The target is a metalloregulator ArsR/SmtB family transcription factor from Gammaproteobacteria: MSSADLLNSLSHPTRLHIVQLLHTENGLCVNDVAARLEISQANASRHLCLLNQGGAVVFERQHNKKIYKAKPLVVELINTAEEAAKH

The starting binder is a nanobody, numbered sequentially along its chain: EVQLVESGGGVVQPGGSLRLSCAASGFTFSSYSMYWYRQAAGIERELIARISKDGKLFYVDSVKGRFTISRDNSENTMYLQMNSLRAEDTGLYYCAKDEDPRKPGSPLIWGQGTLVTVSS

In silico complex, binder last:
């Protein structure tokens, strides 16, 4: 997993929002993400897959559900990027 | 002060019905999406349904066709009509709202919960 792959996975406003939400809630399944962002379950699943492939989020199975969590260092990266983007 | 107070829980037999209410105060109710979650013993809270501020509905598959979420903005109250109840519906039912819907990743604010028990 390269740093470029990670940054590409974060290069979408919906995916940034997902990472922040996963951090706040300390993990969520696809249904929570879809409901909270008002997007389809399929769209939420696609974004979570892209984030996982880029190394921004991980998941573990609990009761046959995937519970996605943001990596703490990625959350710090996003926070820094948000500060850098302010004027 | 923001308050969310659930009511309407109780004991019912399988196949029965209950209607839950969530009375809200301390914020502009009509401006917020509202959520129902439930928690069975030994597992994490799970989402059941959401009604957005503009009335868009979301249900998880396990409750579609059996549960109906609704809201009455004039009464600052959200409802959950639960029909065809099953033993796996037993749990503590919570209403929730976004703390700040304008901030990405904002947490939820929770009520205290109302207990639903489905048993013969």
């Amino acid at each position: 997993m390269s740093s470029a792959d990670l940054l590409n996975s974060l290069s979408h406003p919906t995916r940034l929002h997902i990472v922040q939400l996963l951090h706040t809630e300390n993990g969520l399944c696809v249904n929570d993400v879809a409901a909270r962002l008002e997007i389809s379950q399929a769209n939420a699943s696609r974004h979570l897959c892209l984030l996982n492939q880029g190394g921004a989020v991980v998941f573990e199975r609990q009761h046959n559900k995937k519970i996605y969590k943001a990596k703490p260092l990625v959350v710090e990266l996003i926070n820094t990027a948000e500060e850098a983007a302010k004027h | 002060e923001v308050q969310l107070v659930e009511s309407g829980g109780g004991v019912v037999q399988p196949g029965g019905s209950l209607r839950l209410s969530c009375a809200a105060s301390g914020f502009t109710f009509s401006s917020y999406s509202m959520y129902w979650y439930r928690q069975a013993a030994g597992i994490e809270r799970e989402l059941i349904a959401r009604i957005s501020k503009d009335g868009k509905l979301f249900y998880v598959d396990s409750v579609k066709g059996r549960f109906t979420i609704s809201r009455d903005n004039s009464e600052n109250t959200m409802y959950l009509q639960m029909n065809s109840l099953r033993a796996e519906d037993t749990g503590l039912y919570y209403c929730a709202k976004d703390e700040d819907p304008r901030k990405p990743g904002s947490p939820l604010i929770w009520g205290q919960g109302t207990l639903v028990t489905v048993s013969s």

All structures and binding outcomes here are computed predictions, not measurements.

Design 1 puts methionine in place of binder Phe58, which lies against target Asn31, Ala34 and Ala35, and isoleucine in place of Leu108, which touches target Arg36. With this pair, the binder ends up with far worse predicted binding. No reliable complex emerges; the flat ring, the leucine's shape or both may be needed.

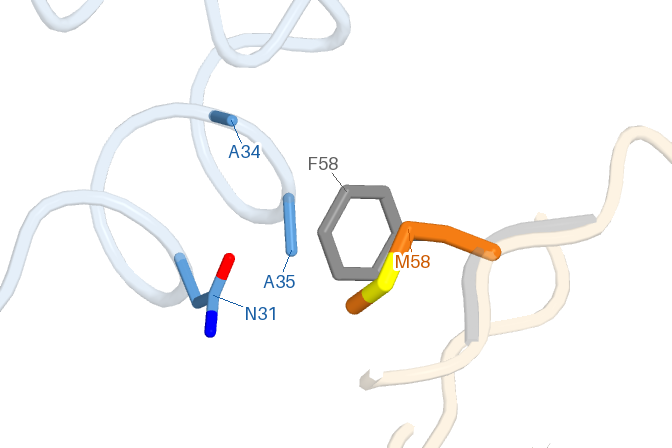
Methionine (orange) in place of Phe58 (gray), overlaid on the earlier pose, with target Asn31, Ala34 and Ala35 (blue). Each close-up shows one of several predicted models, with close polar atoms joined by dashes; the discussion ignores those that don't recur across predictions.

Design 2 has glutamate in place of Arg50, serine in place of Asp98 and leucine in place of Pro104. Arg50 hydrogen-bonds to the target's Ala35 backbone and touches its Glu38, Asp98 forms a salt bridge with target Arg36, and Pro104 meets target His17. In the presence of these mutations, modelled binding appears greatly diminished. The binder finds no convincing position, plausibly because its charges no longer complement the target's.

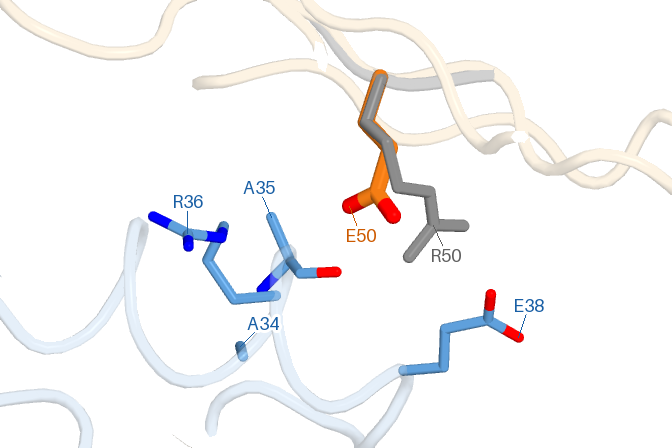
Glutamate in place of Arg50, overlaid on the earlier pose, with target Ala35, Arg36 and Glu38.

Design 3 places threonine in place of Gly105, whose backbone hydrogen-bonds to target His17 and Thr24, and arginine in place of Pro107, which rests on Thr24. If these mutations go ahead, the incumbent, so far the starting binder, is predicted to be outperformed, and both are kept. Thr105 retains the Thr24 bond and packs against target His17, Gln20 and Leu21. Arg107 bonds to the target's Thr24 backbone, and the binder's Leu108 backbone to target Glu25. Fuller coverage of this helix probably explains the gain.

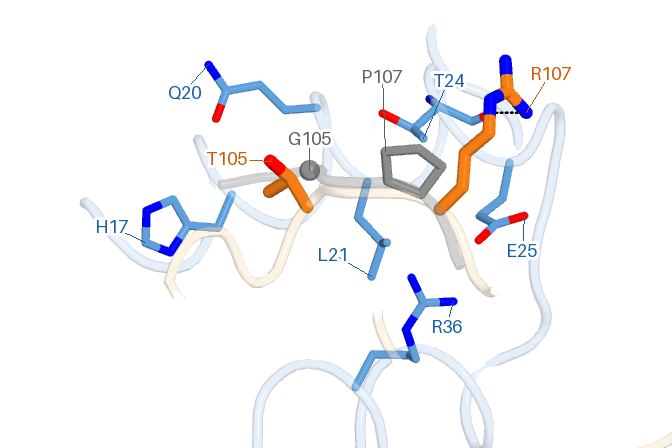
Threonine in place of Gly105 and arginine in place of Pro107, with target His17, Gln20, Leu21 and Thr24.

Design 4 carries isoleucine in place of Ser33, which grazes target Glu38, and proline in place of Thr105, which sits on the target's His17–Thr24 helix. Introduced into the binder, they give a severely compromised predicted affinity. No dependable pose results. Proline restricts the backbone and lacks an amide hydrogen, though a hydrophobic group beside the target glutamate could also be responsible.

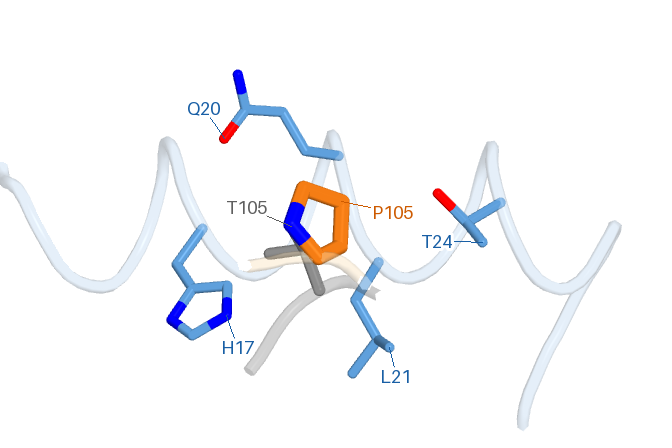
Proline in place of Thr105, with target His17, Gln20, Leu21 and Thr24.

Design 5 has tryptophan in place of Thr105, on that same helix, and threonine in place of Arg107, which bonds to target Thr24. Think of this as a predicted downgrade to binding. Trp105 keeps threonine's contacts and Thr107 bonds to target Glu25, but binder Asp98 and Leu108 lose their respective links to target Arg36 and Glu25, suggesting a displaced CDR3 loop.

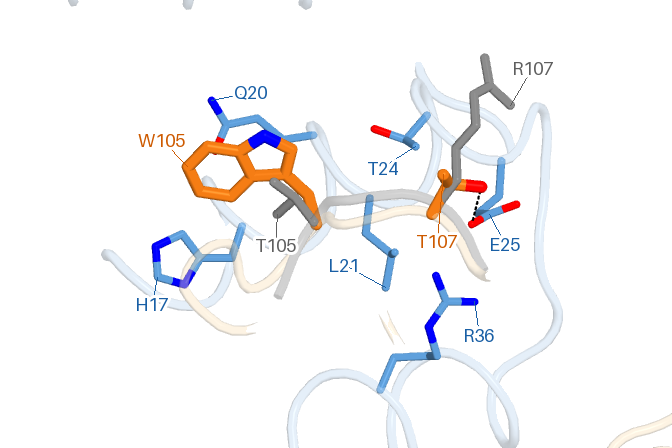
Tryptophan in place of Thr105 and threonine in place of Arg107, with target His17, Thr24, Glu25 and Arg36.

Design 6 puts asparagine in place of Tyr32, which has no persistent target contact, and glycine in place of Lys56, which only brushes target Glu38. The binder ends up with better predicted binding and becomes the incumbent. Neither new residue holds the target, but binder Ser33 gains a hydrogen bond to Glu38 and binder Leu47 reaches target Ala35. The benefit seems indirect, and the contacts do not reveal its source.

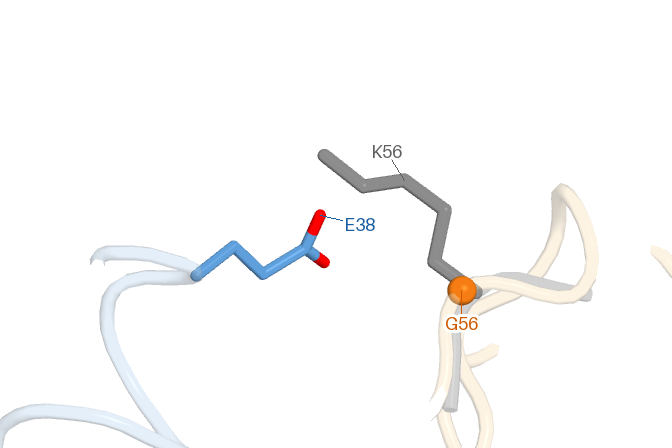
Glycine in place of Lys56, with target Glu38.

Design 7 combines lysine in place of Tyr35, isoleucine in place of Arg50 and tyrosine in place of Leu108. Tyr35 covers target Ala35 and Arg36, Arg50 bonds to that alanine's backbone, and Leu108 engages target Glu25 and Arg36. In their presence as replacements, the new residues leave computed binding sharply diminished. No trustworthy complex forms; a positive charge near target Arg36 and the loss of arginine's hydrogen bond are both plausible causes.

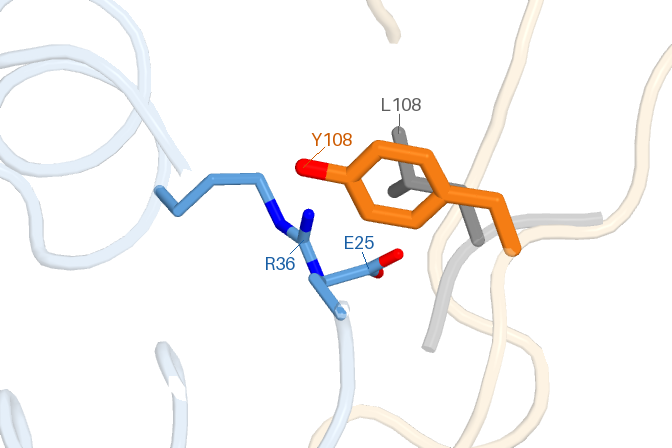
Tyrosine in place of Leu108, overlaid on the earlier pose, with target Glu25 and Arg36.

Design 8 has tyrosine in place of Lys103, which makes no lasting contact, and glutamine in place of Leu108, which meets target Glu25 and Arg36. If these go ahead, the incumbent is expected to remain the better binder. Tyr103 stays unengaged, while Gln108 hydrogen-bonds to Arg36 but drops Glu25. Binder Tyr37 and Leu47 also release target Asp32 and Asn31, respectively, so the losses apparently outweigh the new bond.

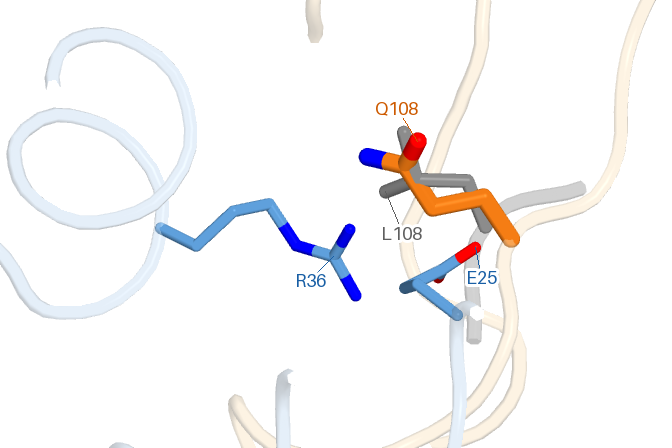
Glutamine in place of Leu108, with target Glu25 and Arg36.

Design 9 brings asparagine in place of Ser33, which bonds to target Glu38, glutamate in place of Asp98, which pairs with target Arg36, and glycine in place of Pro101, which has no steady partner. Introduced together, they give an improved predicted affinity and are carried forward. Asn33 keeps the hydrogen bond, and the longer Glu98 adds packing to its salt bridge. Binder Arg50 settles against target Ala35, although Pro104 leaves target His17. A snugger fit around target Ala35 and Arg36 is the likely benefit.

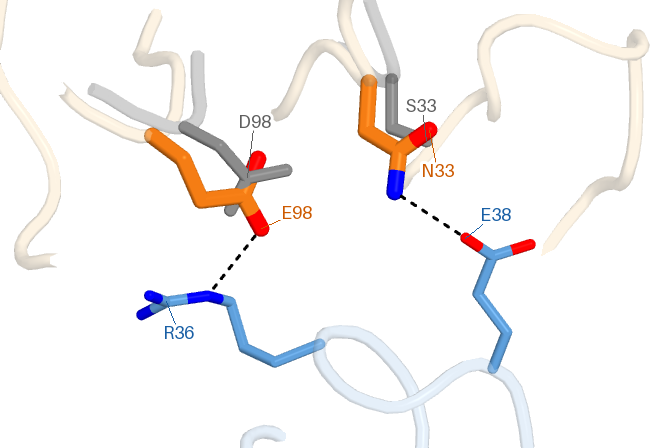
Asparagine in place of Ser33 and glutamate in place of Asp98, with target Arg36 and Glu38.

Design 10 puts histidine in place of Arg50, which holds target Ala35 and Glu38, and tryptophan in place of Phe58, which covers target Asn31, Ala34 and Ala35. This amounts to a large downgrade in modelled binding. His50 touches Ala35 without the backbone hydrogen bond, Trp58 reaches only Asn31, and binder Leu47 and Val60 lose that asparagine. Histidine may be too short, and tryptophan too bulky.

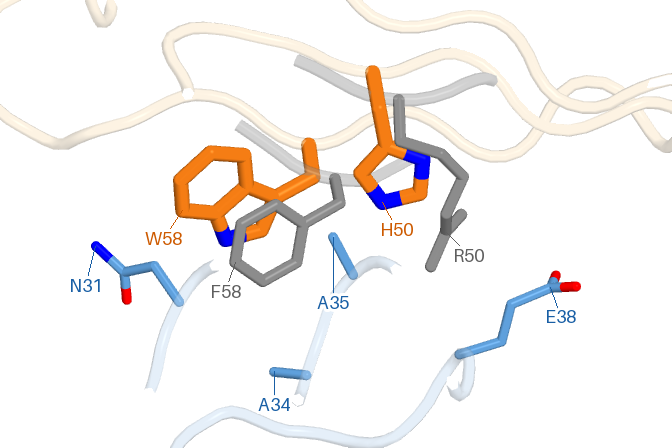
Histidine in place of Arg50 and tryptophan in place of Phe58, with target Asn31, Ala34, Ala35 and Glu38.

Design 11 has threonine in place of Phe58, aspartate in place of Ser106 and isoleucine in place of Leu108. Phe58 covers the target's Asn31–Ala35 patch, the Ser106 backbone bonds to target Arg36, and Leu108 meets target Glu25 and Arg36. As for this set, the binder is predicted to end up binding far worse. Its placement is uncertain, so lost hydrophobic packing is only a tentative explanation.

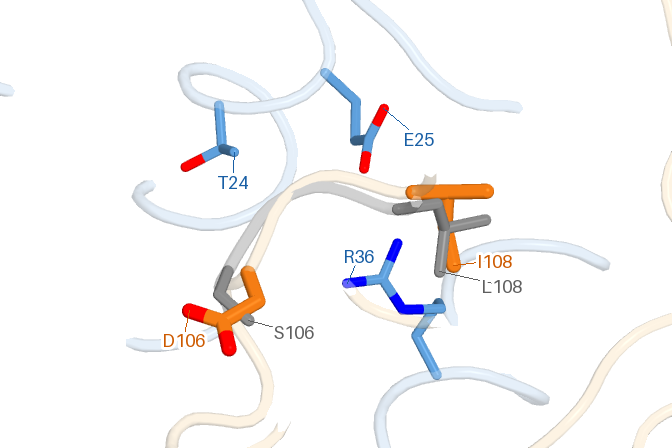
Aspartate in place of Ser106 and isoleucine in place of Leu108, with target Thr24, Glu25 and Arg36.

Design 12 carries serine in place of Asn33 and tyrosine in place of Ser106, which bond to target Glu38 and Arg36, respectively. In the presence of both mutations, predicted binding appears much diminished. Those bonds survive and binder Arg107 regains target Thr24, but Thr105 loses target His17, Gln20 and Thr24. The large ring may lever its neighbour off the helix.

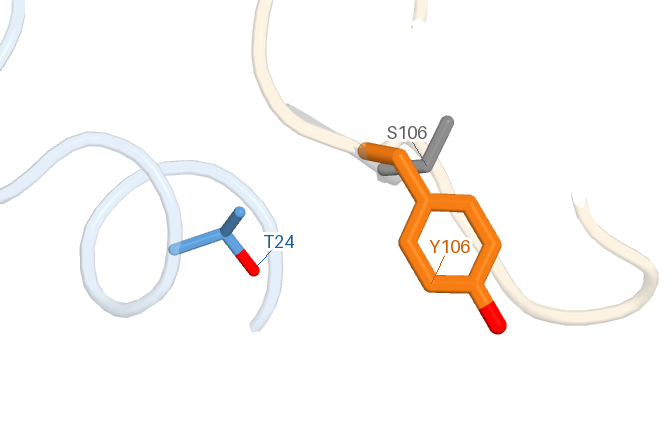
Tyrosine in place of Ser106, with target Thr24.

Design 13 pairs tryptophan in place of Tyr35, which lies on target Ala35 and Arg36, with tyrosine in place of Ser106, another partner of Arg36. If this goes ahead, the incumbent is predicted to be by far the better binder. No credible pose is found, perhaps because the larger rings crowd the target arginine.

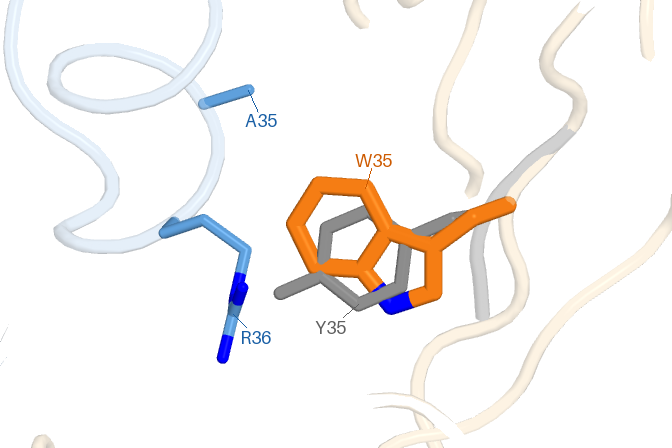
Tryptophan in place of Tyr35, with target Ala35 and Arg36.

Design 14 has serine in place of Asn33, histidine in place of Arg50 and leucine in place of Phe58; the old residues together contact target Asn31, Ala34, Ala35 and Glu38. Introduced into the binder, the mutations give a heavily compromised computed affinity. The nanobody docks differently, with Ser33 unengaged, His50 on target Arg46, and Leu58 on target Arg46, Cys49 and Leu50. This suggests that the original site has lost its anchors.

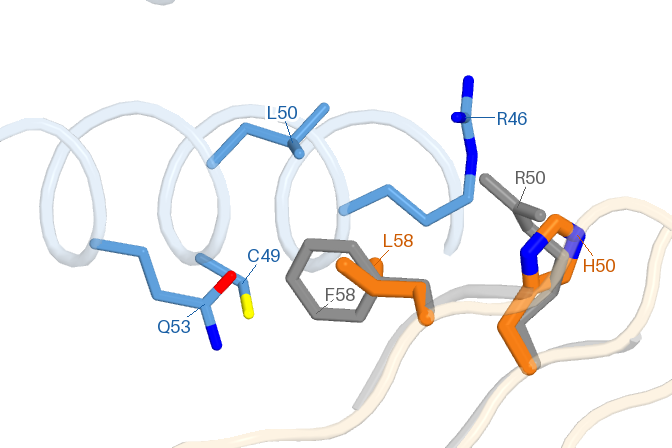
Histidine in place of Arg50 and leucine in place of Phe58, with the old binder overlaid on the new pose beside target Arg46, Cys49 and Leu50.

Design 15 restores glycine in place of Thr105, which lies along the target's His17–Thr24 helix, and proline in place of Arg107, which now only skims target Thr24, Glu25 and Arg36. Think of the reversion as a predicted downgrade. Pro107 rests on Thr24, but Gly105 scarcely reaches the target, consistent with threonine's packing being useful.

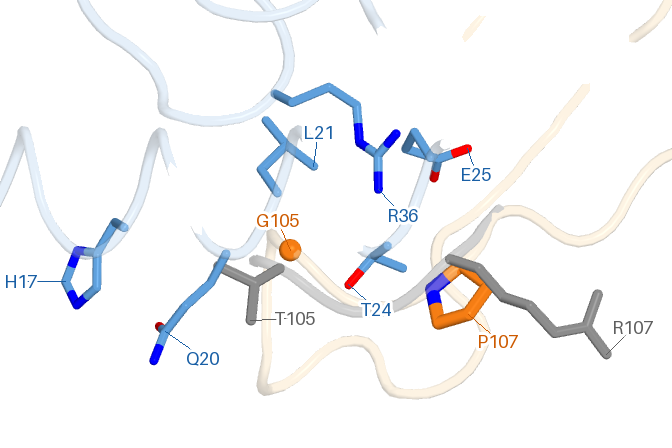
Glycine in place of Thr105 and proline in place of Arg107, with target His17, Gln20, Leu21 and Thr24.

Design 16 puts aspartate in place of Glu98 and lysine in place of Ser106, both partners of target Arg36. The binder ends up with worse expected binding. The salt bridge and backbone bond persist, but position 98 loses its packing, and binder Thr105 releases target His17 and Thr24. A long side chain at 106 may again disturb its neighbour.

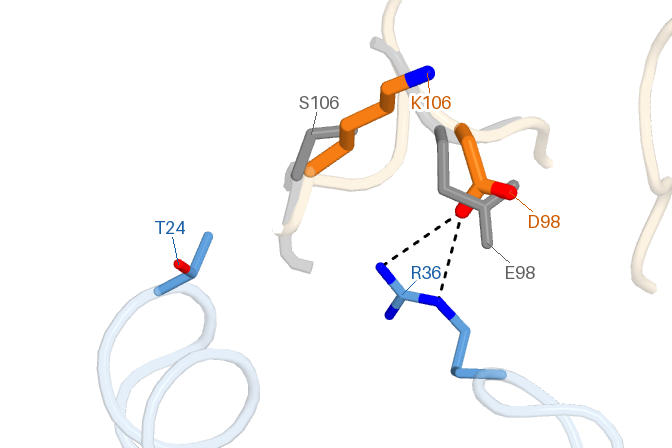
Aspartate in place of Glu98 and lysine in place of Ser106, with target Thr24 and Arg36.

Design 17 has serine in place of Asn33, bonded to target Glu38, and aspartate in place of Glu98, paired with target Arg36. With these present, modelled binding appears diminished. Both polar links remain, but Asp98 lacks glutamate's packing, and binder Tyr35 and Arg50 no longer press on target Ala35. Gly101 alone therefore seems insufficient for the full gain of design 9.

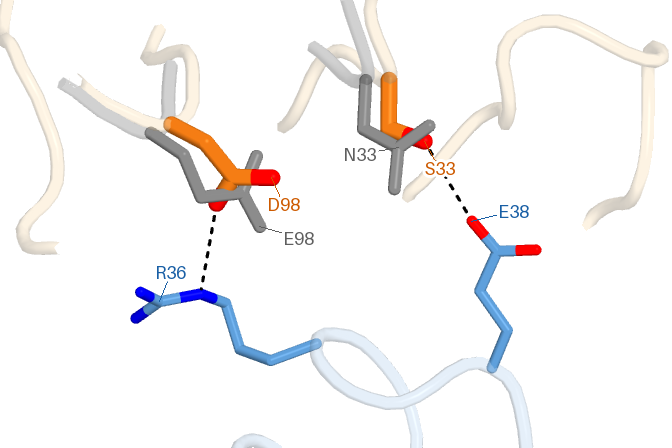
Serine in place of Asn33 and aspartate in place of Glu98, with target Arg36 and Glu38.

Design 18 combines leucine in place of the unengaged Lys103, proline in place of Thr105, on the target's His17–Thr24 helix, and threonine in place of Ser106, bonded to target Arg36. If these go ahead, the incumbent is predicted to bind better. Leu103 stays free and Thr106 keeps its bond, but Pro105 holds only target Gln20 and Leu21. Losing His17 and the Thr24 bond probably contributes.

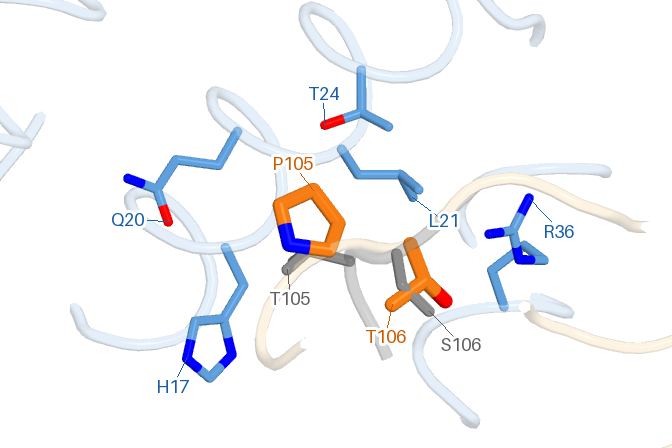
Proline in place of Thr105 and threonine in place of Ser106, with target His17, Gln20, Leu21, Thr24 and Arg36.

Design 19 carries aspartate in place of Pro104, now against target Leu37, and glutamine in place of Arg107, loosely touching target Thr24, Glu25 and Arg36. Introduced together, they give a greatly compromised predicted affinity. Gln107 bonds to the Thr24 backbone, but Asp104 merely grazes target Gln20, and binder Thr105 loses target His17 and Thr24. Proline may both brace the loop and suit a leucine better than a charged group does.

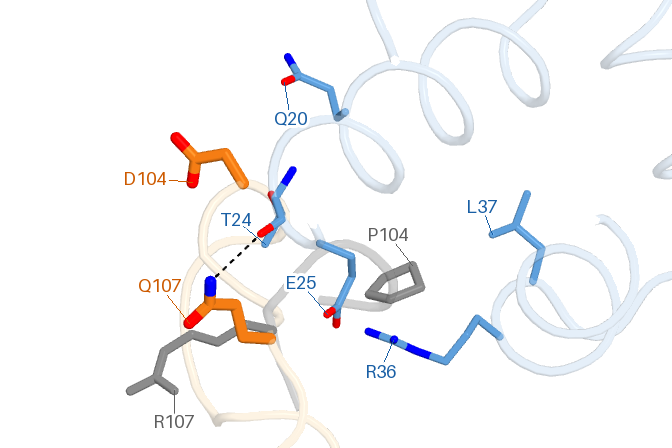
Aspartate in place of Pro104 and glutamine in place of Arg107, with target Gln20, Thr24 and Leu37.

The best overall is design 9, predicted to bind far better than the start. It carries Asn32, Asn33, Gly56, Glu98, Gly101, Thr105 and Arg107: EVQLVESGGGVVQPGGSLRLSCAASGFTFSSNNMYWYRQAAGIERELIARISKDGGLFYVDSVKGRFTISRDNSENTMYLQMNSLRAEDTGLYYCAKEEDGRKPTSRLIWGQGTLVTVSS

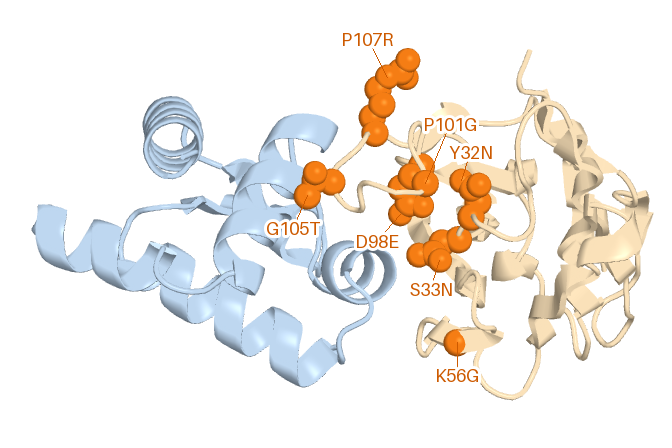
The final complex, with the target pale blue, the binder pale orange and side chains that differ from the start as orange spheres.

The predictions favor a binder that surrounds target Arg36 with an acid at 98, preferably glutamate, packing from Tyr35 and Leu108, and a backbone bond from a small residue at 106. On the target's Asn31–Ala35 patch they favor Phe58 and the long hydrogen-bond donor Arg50, supported by framework Tyr37, Leu47 and Val60. Thr105 covers the target's His17–Thr24 helix, Pro104 meets target Leu37, a polar residue at 33 bonds to target Glu38, and Glu46 pairs with target Lys65.

They disfavor replacing binder Tyr35, Arg50, Phe58, Pro104 or Leu108, enlarging Ser106, or putting glycine or proline at 105. These preferences are inferred from combined mutations, but a new hydrogen bond repeatedly fails to compensate for lost contacts nearby.